Scientist: The target is a DUF3499 family protein from Cryobacterium: MTFRPCSRVACLEPSVATLTFDYGESLAVLGPLSGRKEPHSFDLCSRHAERTRAPQGWQLMRHRLLADDPDSVR

The starting antibody Fv, numbered sequentially along each chain, is: VH: QVQLLQGGAGLLKPSETLSLTCAVYGGSYTLLSMSWIRQPPGKGLEWIGEIENGVPPNYNPSLESRISISVDTSKNQVFLRVRFVTAADTAVYFCSGEFLSFSPSENLVIWGQGTMVTVSS VL: DIVMTQSPLSLPVTPGEPASISCRSSQSLLRYGGLVGLVWYLQKPGQAPHLLIYLASRRASGVPGRFSGSGSGTDFTLKISRVEVEDVGVYYCMQVFQYPYTFGQGTKLEIK

Modelled complex:
């Protein structure tokens, strides 16, 4: 049972990460799936989280190491 | 705002190769996938294939031997080639992209306006 | 390939009345974990299709609340609670459960 699906419309996988934005710093942060749905955020499955890249003018900070405990939280 | 601009030749003779482009411009985004869909005049939609960044394309098996989809990330362009065209390939060809928009309140799915491709006899 | 079958293929309606469009898949679109690989598009006359519903029941951004989708196995329904003139066009269901992705034949909604 999955509460929050991946934000890609055609993706049928559960989310494991949340992408959020600091517009003042042009910083995107990819961290563990947030405890609840955040406004102006994307929830991503493992595959799409790994393949997210920042566009020109933005930085992407990856907060969580998947190797630490990828299976314990969803 | 993210937009898709389609290009490429729209009139072909049988046996020629169809080459279409789909350029992504505007906005701040990550492209998650690009798909090609076609629609023969007066008929329904047919999925041709899709490409995700870093993954080999997936093609409709009915066309797989004749098509290729590729991406040039340096130019933000996605390409469709269809070899050995016949009259059955006459259709409007659409590109459709799924995006993570870095701008607030934007649609995640954007379609191009379509390119009419006619294969004459 | 998963065959998607829509009914009716033509749907004349009077504005203000409800409309219902059926889509049936040749196999279940339910993924382990409860997600459903069914999408609805509307193609208005002269336009590219645009997304209405994904995961069978979730409205895309900007889609009016009068549109709703349901279904979880092989039988899916798109409902419009009160049809507006702007709703005319061809409605397509599409499965995104497995490659190749496939569309239904389309349902042409028109004002009678």
């Amino acid at each position: 049972m999955t509460f929050r699906p991946c934000s890609r419309v055609a993706c049928l996988e559960p989310s494991v990460a949340t992408l959020t934005f600091d517009y003042g710093e042009s910083l995107a942060v990819l961290g563990p799936l947030s405890g609840r749905k955040e406004p102006h955020s994307f929830d991503l499955c493992s595959r799409h989280a790994e393949r997210t890249r920042a566009p020109q003018g933005w930085q992407l900070m990856r907060h969580r190491l998947l190797a630490d405990d990828p299976d314990s939280v969803r | 705002q993210v937009q898709l601009l389609q290009g490429g030749a729209g009139l072909l003779k049988p046996s020629e190769t169809l080459s279409l482009t789909c350029a992504v411009y505007g906005g701040s985004y990550t492209l998650l996938s690009m798909s090609w869909i076609r629609q023969p005049p007066g008929k329904g939609l047919e999925w041709i294939g899709e490409i995700e960044n870093g993954v080999p394309p997936n093609y409709n098996p009915s066309l797989e031997s004749r098509i290729s989809i590729s991406v040039d990330t340096s130019k933000n362009q996605v390409f469709l080639r269809v070899r050995f065209v016949t009259a059955a390939d006459t259709a409007v060809y659409f590109c459709s992209g799924e995006f993570l928009s870095f701008s607030p309140s934007e649609n995640l799915v954007i379609w191009g306006q379509g390119t009419m491709v006619t294969v004459s006899s | 390939d998963i065959v998607m079958t829509q009914s009716p293929l033509s749907l004349p309606v009077t504005p203000g009345e409800p409309a219902s469009i059926s889509c049936r898949s040749s196999q279940s679109l339910l993924r382990y974990g409860g997600l459903v690989g069914l999408v609805w598009y509307l193609q208005k006359p002269g336009q590219a299709p645009h997304l209405l519903i994904y995961l069978a029941s979730r409205r895309a951004s900007g889609v009016p609340g009068r549109f709703s989708g349901s279904g979880s196995g092989t039988d899916f329904t798109l409902k419009i609670s009160r049809v507006e003139v702007e709703d005319v066009g061809v409605y397509y269901c599409m499965q995104v459960f497995q490659y190749p992705y496939t569309f239904g034949q389309g349902t042409k909604l028109e004002i009678k």

Colleague: Every structure and outcome here is computed, and none is measured.

Scientist: Heavy Leu100 rests against target Phe42 and Leu44. Is Leu100Thr favourable for binding?

Colleague: It is predicted to be very unfavourable. No reliable binding arrangement emerges, but a shorter, more polar side chain probably covers that hydrophobic patch poorly.

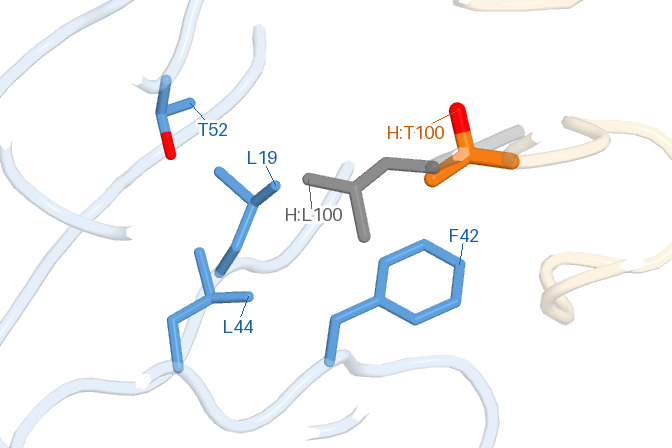
Heavy Leu100Thr is shown with the old side chain gray, the new one orange, and target Leu19, Phe42, Leu44 and Thr52 blue. Each close-up shows one of several predicted models, with close polar atoms joined by dashes; the text counts only contacts that most of the models share.

Scientist: Light Gly37 grazes target Leu12. How does Gly37Trp alter recognition?

Colleague: Predicted recognition worsens greatly. The antibody cannot be placed with confidence, perhaps because the bulky indole has no room.

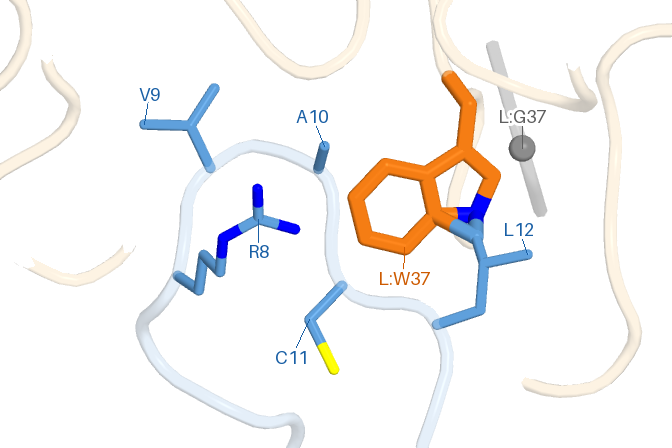
Light Gly37Trp is shown with target residues Arg8 through Leu12.

Scientist: How does heavy Ser28Leu + Glu98Trp affect affinity? Ser28 skims target Pro55 and Trp58, while Glu98 forms a salt bridge with target Arg8 and hydrogen-bonds to the Val9 backbone.

Colleague: Predicted affinity is about the same, so neither change is kept. Leu28 packs against Pro55 and Trp58, and Trp98 against target Arg8, Val9 and Ala10. Added packing may offset the lost polar bonds.

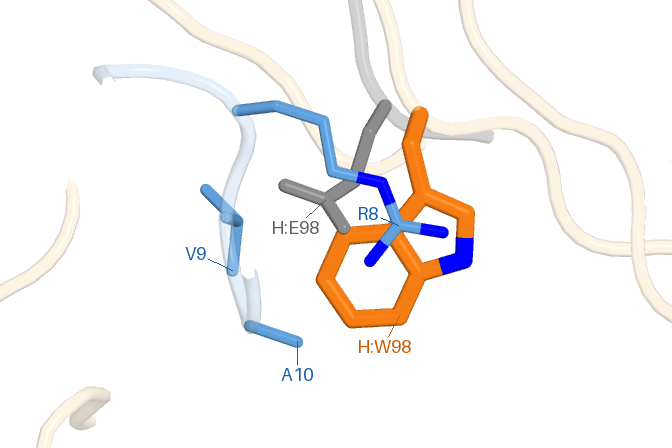
Heavy Glu98Trp is shown with target Arg8, Val9 and Ala10.

Scientist: Light Leu35, in CDR-L1, touches target Pro5, Leu12 and Glu13. Does Leu35Phe strengthen the hold?

Colleague: Yes, modelled binding strengthens, and this becomes the parent sequence. The ring keeps those contacts and adds target Phe3, Arg4 and Pro14, so broader coverage likely explains the gain.

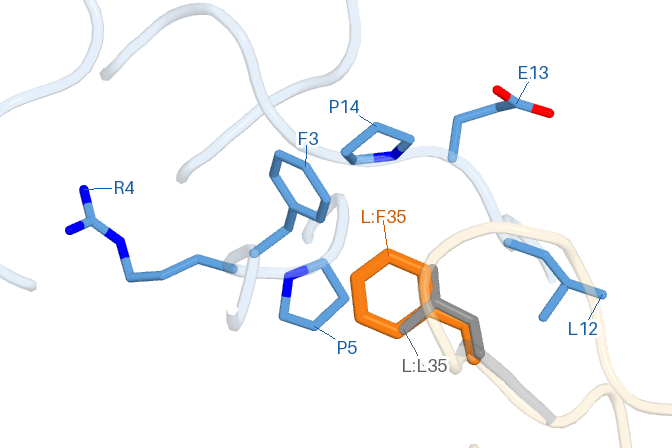
Light Leu35Phe is shown with target Phe3, Arg4, Pro5, Leu12, Glu13 and Pro14.

Scientist: Light Arg31 lies against target Leu12 and now pairs with Glu13. Is Arg31Met predicted to be the better binder?

Colleague: No, it is predicted worse. Methionine retains the Leu12 contact but cannot form the salt bridge, which probably accounts for the drop.

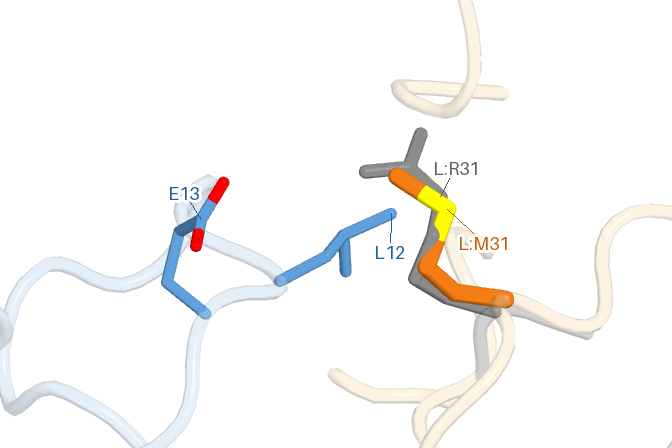
Light Arg31Met is shown with target Leu12 and Glu13.

Scientist: Is light Arg31Ile, replacing that same arginine, favourable?

Colleague: It is predicted to be strongly unfavourable. Isoleucine also keeps Leu12 and loses the charge pair. The contacts don't explain why it fares worse than methionine.

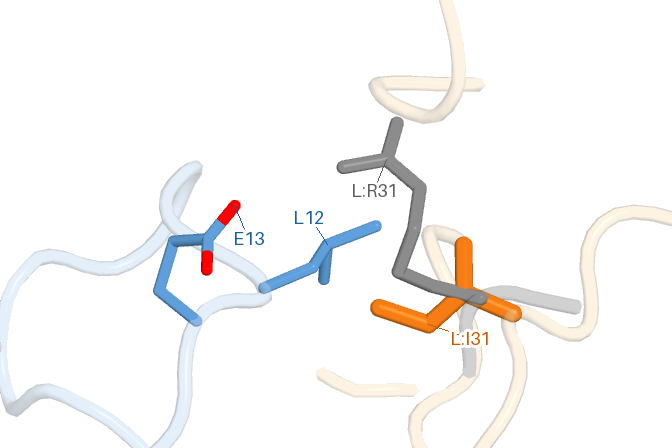
Light Arg31Ile is shown with target Leu12 and Glu13.

Scientist: How does heavy Val55Ser + light Gly37Ala alter recognition? The old residues only brush target Arg51 and Leu12, respectively.

Colleague: Predicted recognition worsens. Ser55 hydrogen-bonds to Arg51 and Ala37 presses against Leu12, while light Phe35 loses target Arg4. Crowding in the light loop is possible, but this design cannot separate the changes.

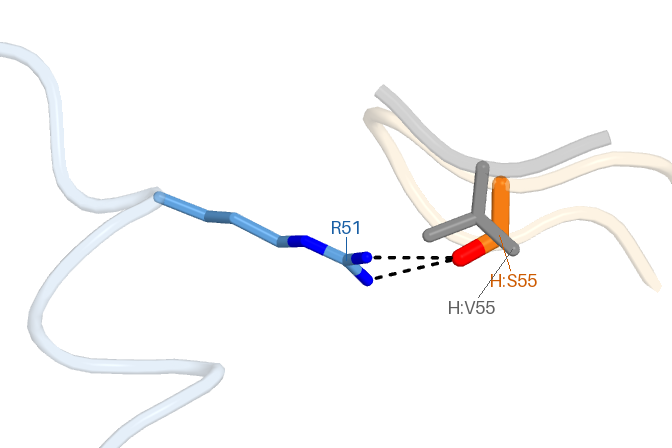
Heavy Val55Ser is shown with target Arg51.

Scientist: Heavy Ser28 touches target Pro55, and heavy Asn107 hydrogen-bonds to the target's Ser7 backbone. What does Ser28Lys + Asn107Ile do to affinity?

Colleague: It is expected to lower it. Ile107 reaches target Phe42, but Lys28 finds no stable partner. Heavy Glu50 loses its salt bridge to target Arg8, and CDR-H3 loses packing against target Leu44 and Ala28. Those losses may outweigh the gains.

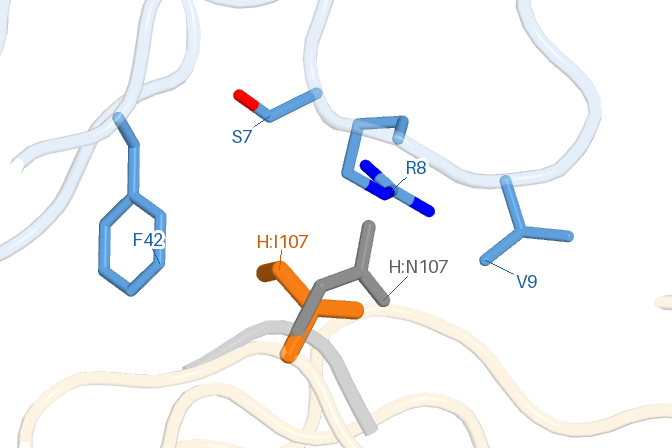
Heavy Asn107Ile is shown with target Ser7, Arg8, Val9 and Phe42.

Scientist: Heavy Thr30 hydrogen-bonds to the backbone of target Arg53. Does Thr30Asn strengthen binding?

Colleague: No, predicted binding stays roughly level, so threonine remains. Asparagine makes the same bond and leans on Arg53, apparently an equivalent polar solution.

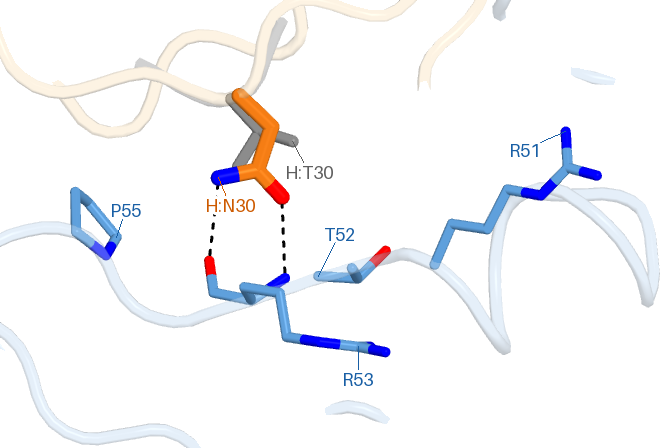
Heavy Thr30Asn is shown with target Arg51, Thr52, Arg53 and Pro55.

Scientist: Heavy Ser105 sits against target Phe21, His40 and Phe42, hydrogen-bonding to Tyr23 and the His40 backbone. Is Ser105His predicted to bind better?

Colleague: No, it is predicted comparable and is not kept. Histidine preserves the packing but exchanges those bonds for one to the target's Ser41 backbone, plausibly an even trade.

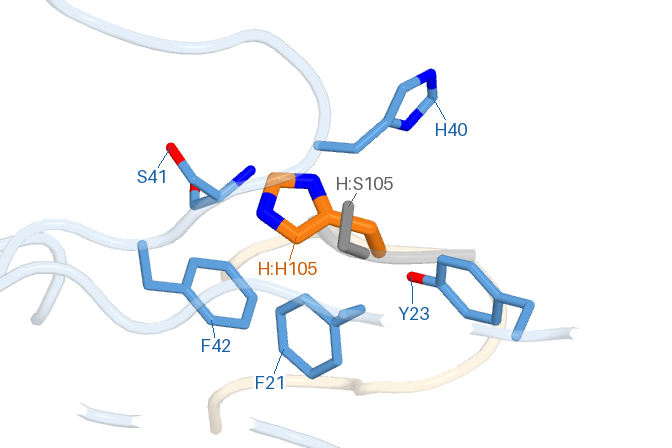
Heavy Ser105His is shown with target Phe21, Tyr23, His40, Ser41 and Phe42.

Scientist: Is heavy Phe102Leu + Asn107Pro favourable? Both lie in CDR-H3, where Phe102 contacts target Phe21, Ala28, Ala54, Pro55 and Trp58, and Asn107 bonds to target Ser7.

Colleague: The pair is predicted favourable and joins the parent sequence. Leu102 keeps Phe21, Pro55, Trp58 and a backbone hydrogen bond to target Tyr23. Pro107 meets target Phe42, and heavy Asn53 gains hydrogen bonds to target Arg51 and Arg53. Proline may stiffen the loop while leucine eases its fit, though neither can be credited alone.

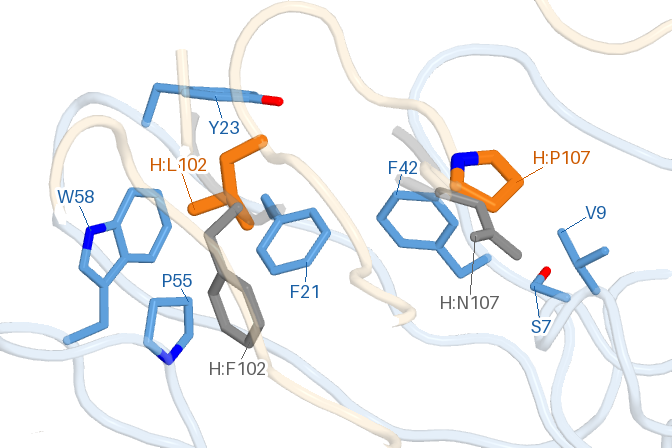
Heavy Phe102Leu + Asn107Pro is shown with target Ser7, Val9, Phe21, Tyr23, Phe42, Pro55 and Trp58.

Scientist: Heavy Thr30 still bonds to the target's Arg53 backbone. How does Thr30Ile alter recognition?

Colleague: Predicted recognition improves, and the change is carried forward. Isoleucine gives up the bond and settles against target Thr52 and Pro55. Nonpolar packing seems worth more here than the hydrogen bond that threonine or asparagine offers.

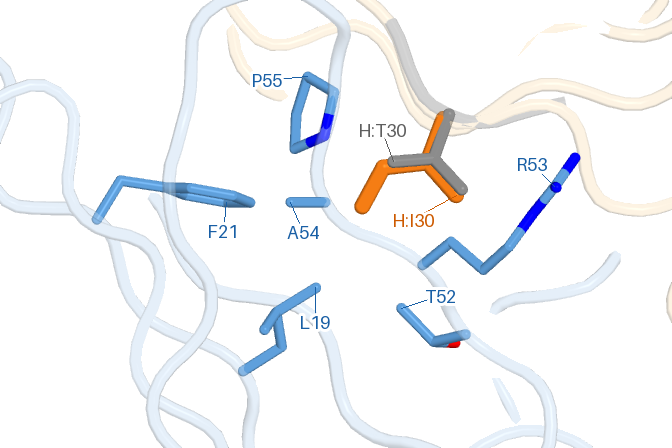
Heavy Thr30Ile is shown with target Leu19, Phe21 and Thr52 through Pro55.

Scientist: Light Gly37 still has only glancing contact with target Leu12. How does Gly37Ala alone affect affinity?

Colleague: It lowers predicted affinity sharply. Alanine packs against Leu12, so the contacts don't explain the loss. Taken with tryptophan, it suggests that this position needs glycine's small size or backbone freedom.

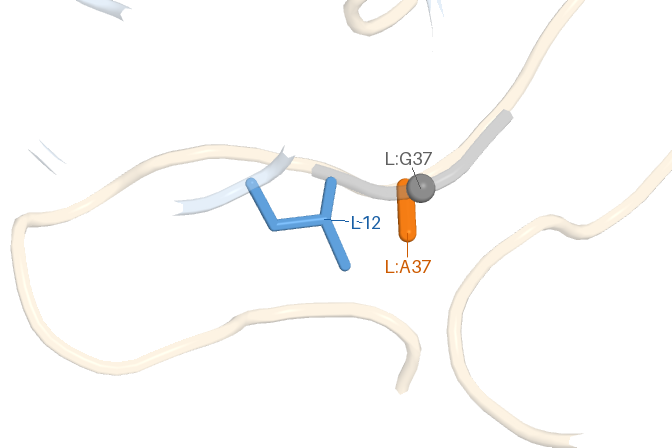
Light Gly37Ala is shown with target Leu12.

Scientist: Does heavy Ser28Val + Glu98Asp strengthen the hold? Ser28 now lacks a lasting contact, while Glu98 pairs with target Arg8 and bonds to the backbone of Val9 and Ala10.

Colleague: Yes, computed binding strengthens, and both enter the parent sequence. Val28 covers target Pro55 and Trp58. The shorter Asp98 loses the backbone bonds but keeps the salt bridge. Unlike Ser28Leu + Glu98Trp, this adds packing without sacrificing the charge, which may explain the gain, although neither change is isolated.

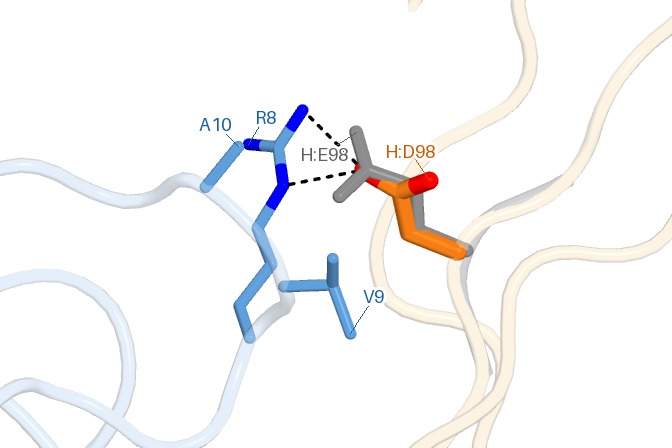
Heavy Glu98Asp is shown with target Arg8, Val9 and Ala10.

Scientist: Heavy Ser33 hydrogen-bonds to target Arg8, and light Phe35 spans target Phe3, Pro5 and Leu12 through Pro14. Is heavy Ser33Ala + light Phe35Tyr predicted to be the better binder?

Colleague: No, it is predicted comparable, so the parent sequence stands. Ala33 hardly reaches Arg8, and Tyr35 retains only Pro5 and Leu12. Why those losses cost so little is unclear from the contacts.

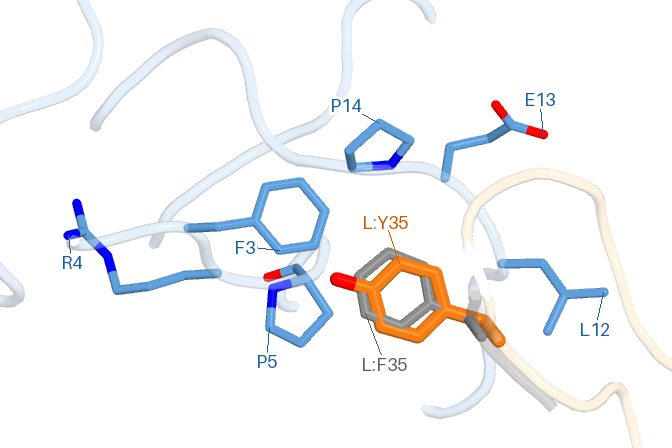
Light Phe35Tyr is shown with target Phe3 through Pro5 and Leu12 through Pro14.

Scientist: Heavy Tyr29 just brushes target Pro55. Is Tyr29Trp favourable?

Colleague: It looks neutral in the prediction and is not adopted. Tryptophan also only skims Pro55, so the larger ring probably adds little to the interface.

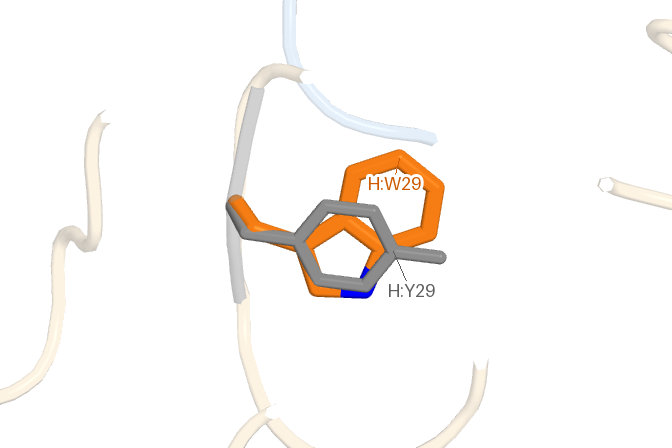
Heavy Tyr29Trp is shown with no target residue close enough to draw.

Scientist: Which design is best overall?

Colleague: The one carrying heavy Ser28Val + Thr30Ile + Glu98Asp + Phe102Leu + Asn107Pro and light Leu35Phe. It is predicted to bind far better than the starting antibody, with a confidently modelled interface.

Its sequence is: VH: QVQLLQGGAGLLKPSETLSLTCAVYGGVYILLSMSWIRQPPGKGLEWIGEIENGVPPNYNPSLESRISISVDTSKNQVFLRVRFVTAADTAVYFCSGDFLSLSPSEPLVIWGQGTMVTVSS VL: DIVMTQSPLSLPVTPGEPASISCRSSQSLLRYGGFVGLVWYLQKPGQAPHLLIYLASRRASGVPGRFSGSGSGTDFTLKISRVEVEDVGVYYCMQVFQYPYTFGQGTKLEIK

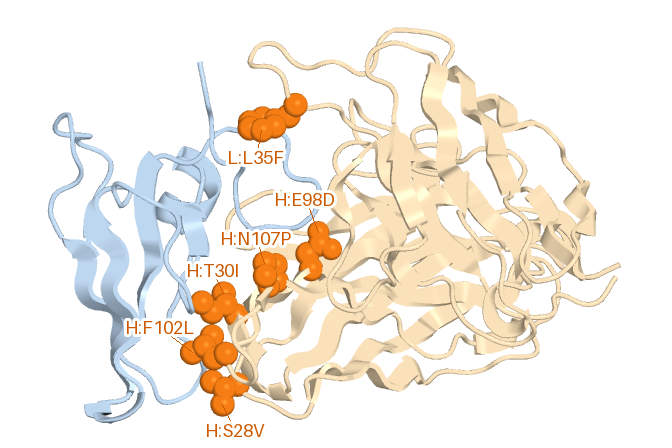
The final complex is shown with the target pale blue, the binder pale orange, and side chains that differ from the start as orange spheres.

Scientist: What does this target want from a binder?

Colleague: The predictions favour complementary charges combined with fitted nonpolar packing. Acidic heavy Glu50, Glu52 and Asp98 engage target Arg8, with Glu52 also reaching target Arg47. Positively charged light Arg31 pairs with target Glu13.

For packing, they favour aliphatic heavy Val28, Ile30 and Leu102 around target Phe21, Pro55 and Trp58, and heavy Leu100 and Pro107 against target Phe42. The support for heavy positions 28, 98, 102 and 107 comes from paired changes. At light position 35, phenylalanine suits the broad surface around target Pro5 and Leu12.

They argue against replacing light Arg31 with a hydrophobic residue, enlarging light Gly37, or putting a small polar residue such as threonine at heavy position 100. Larger rings at heavy positions 29 and 105 bring no predicted advantage.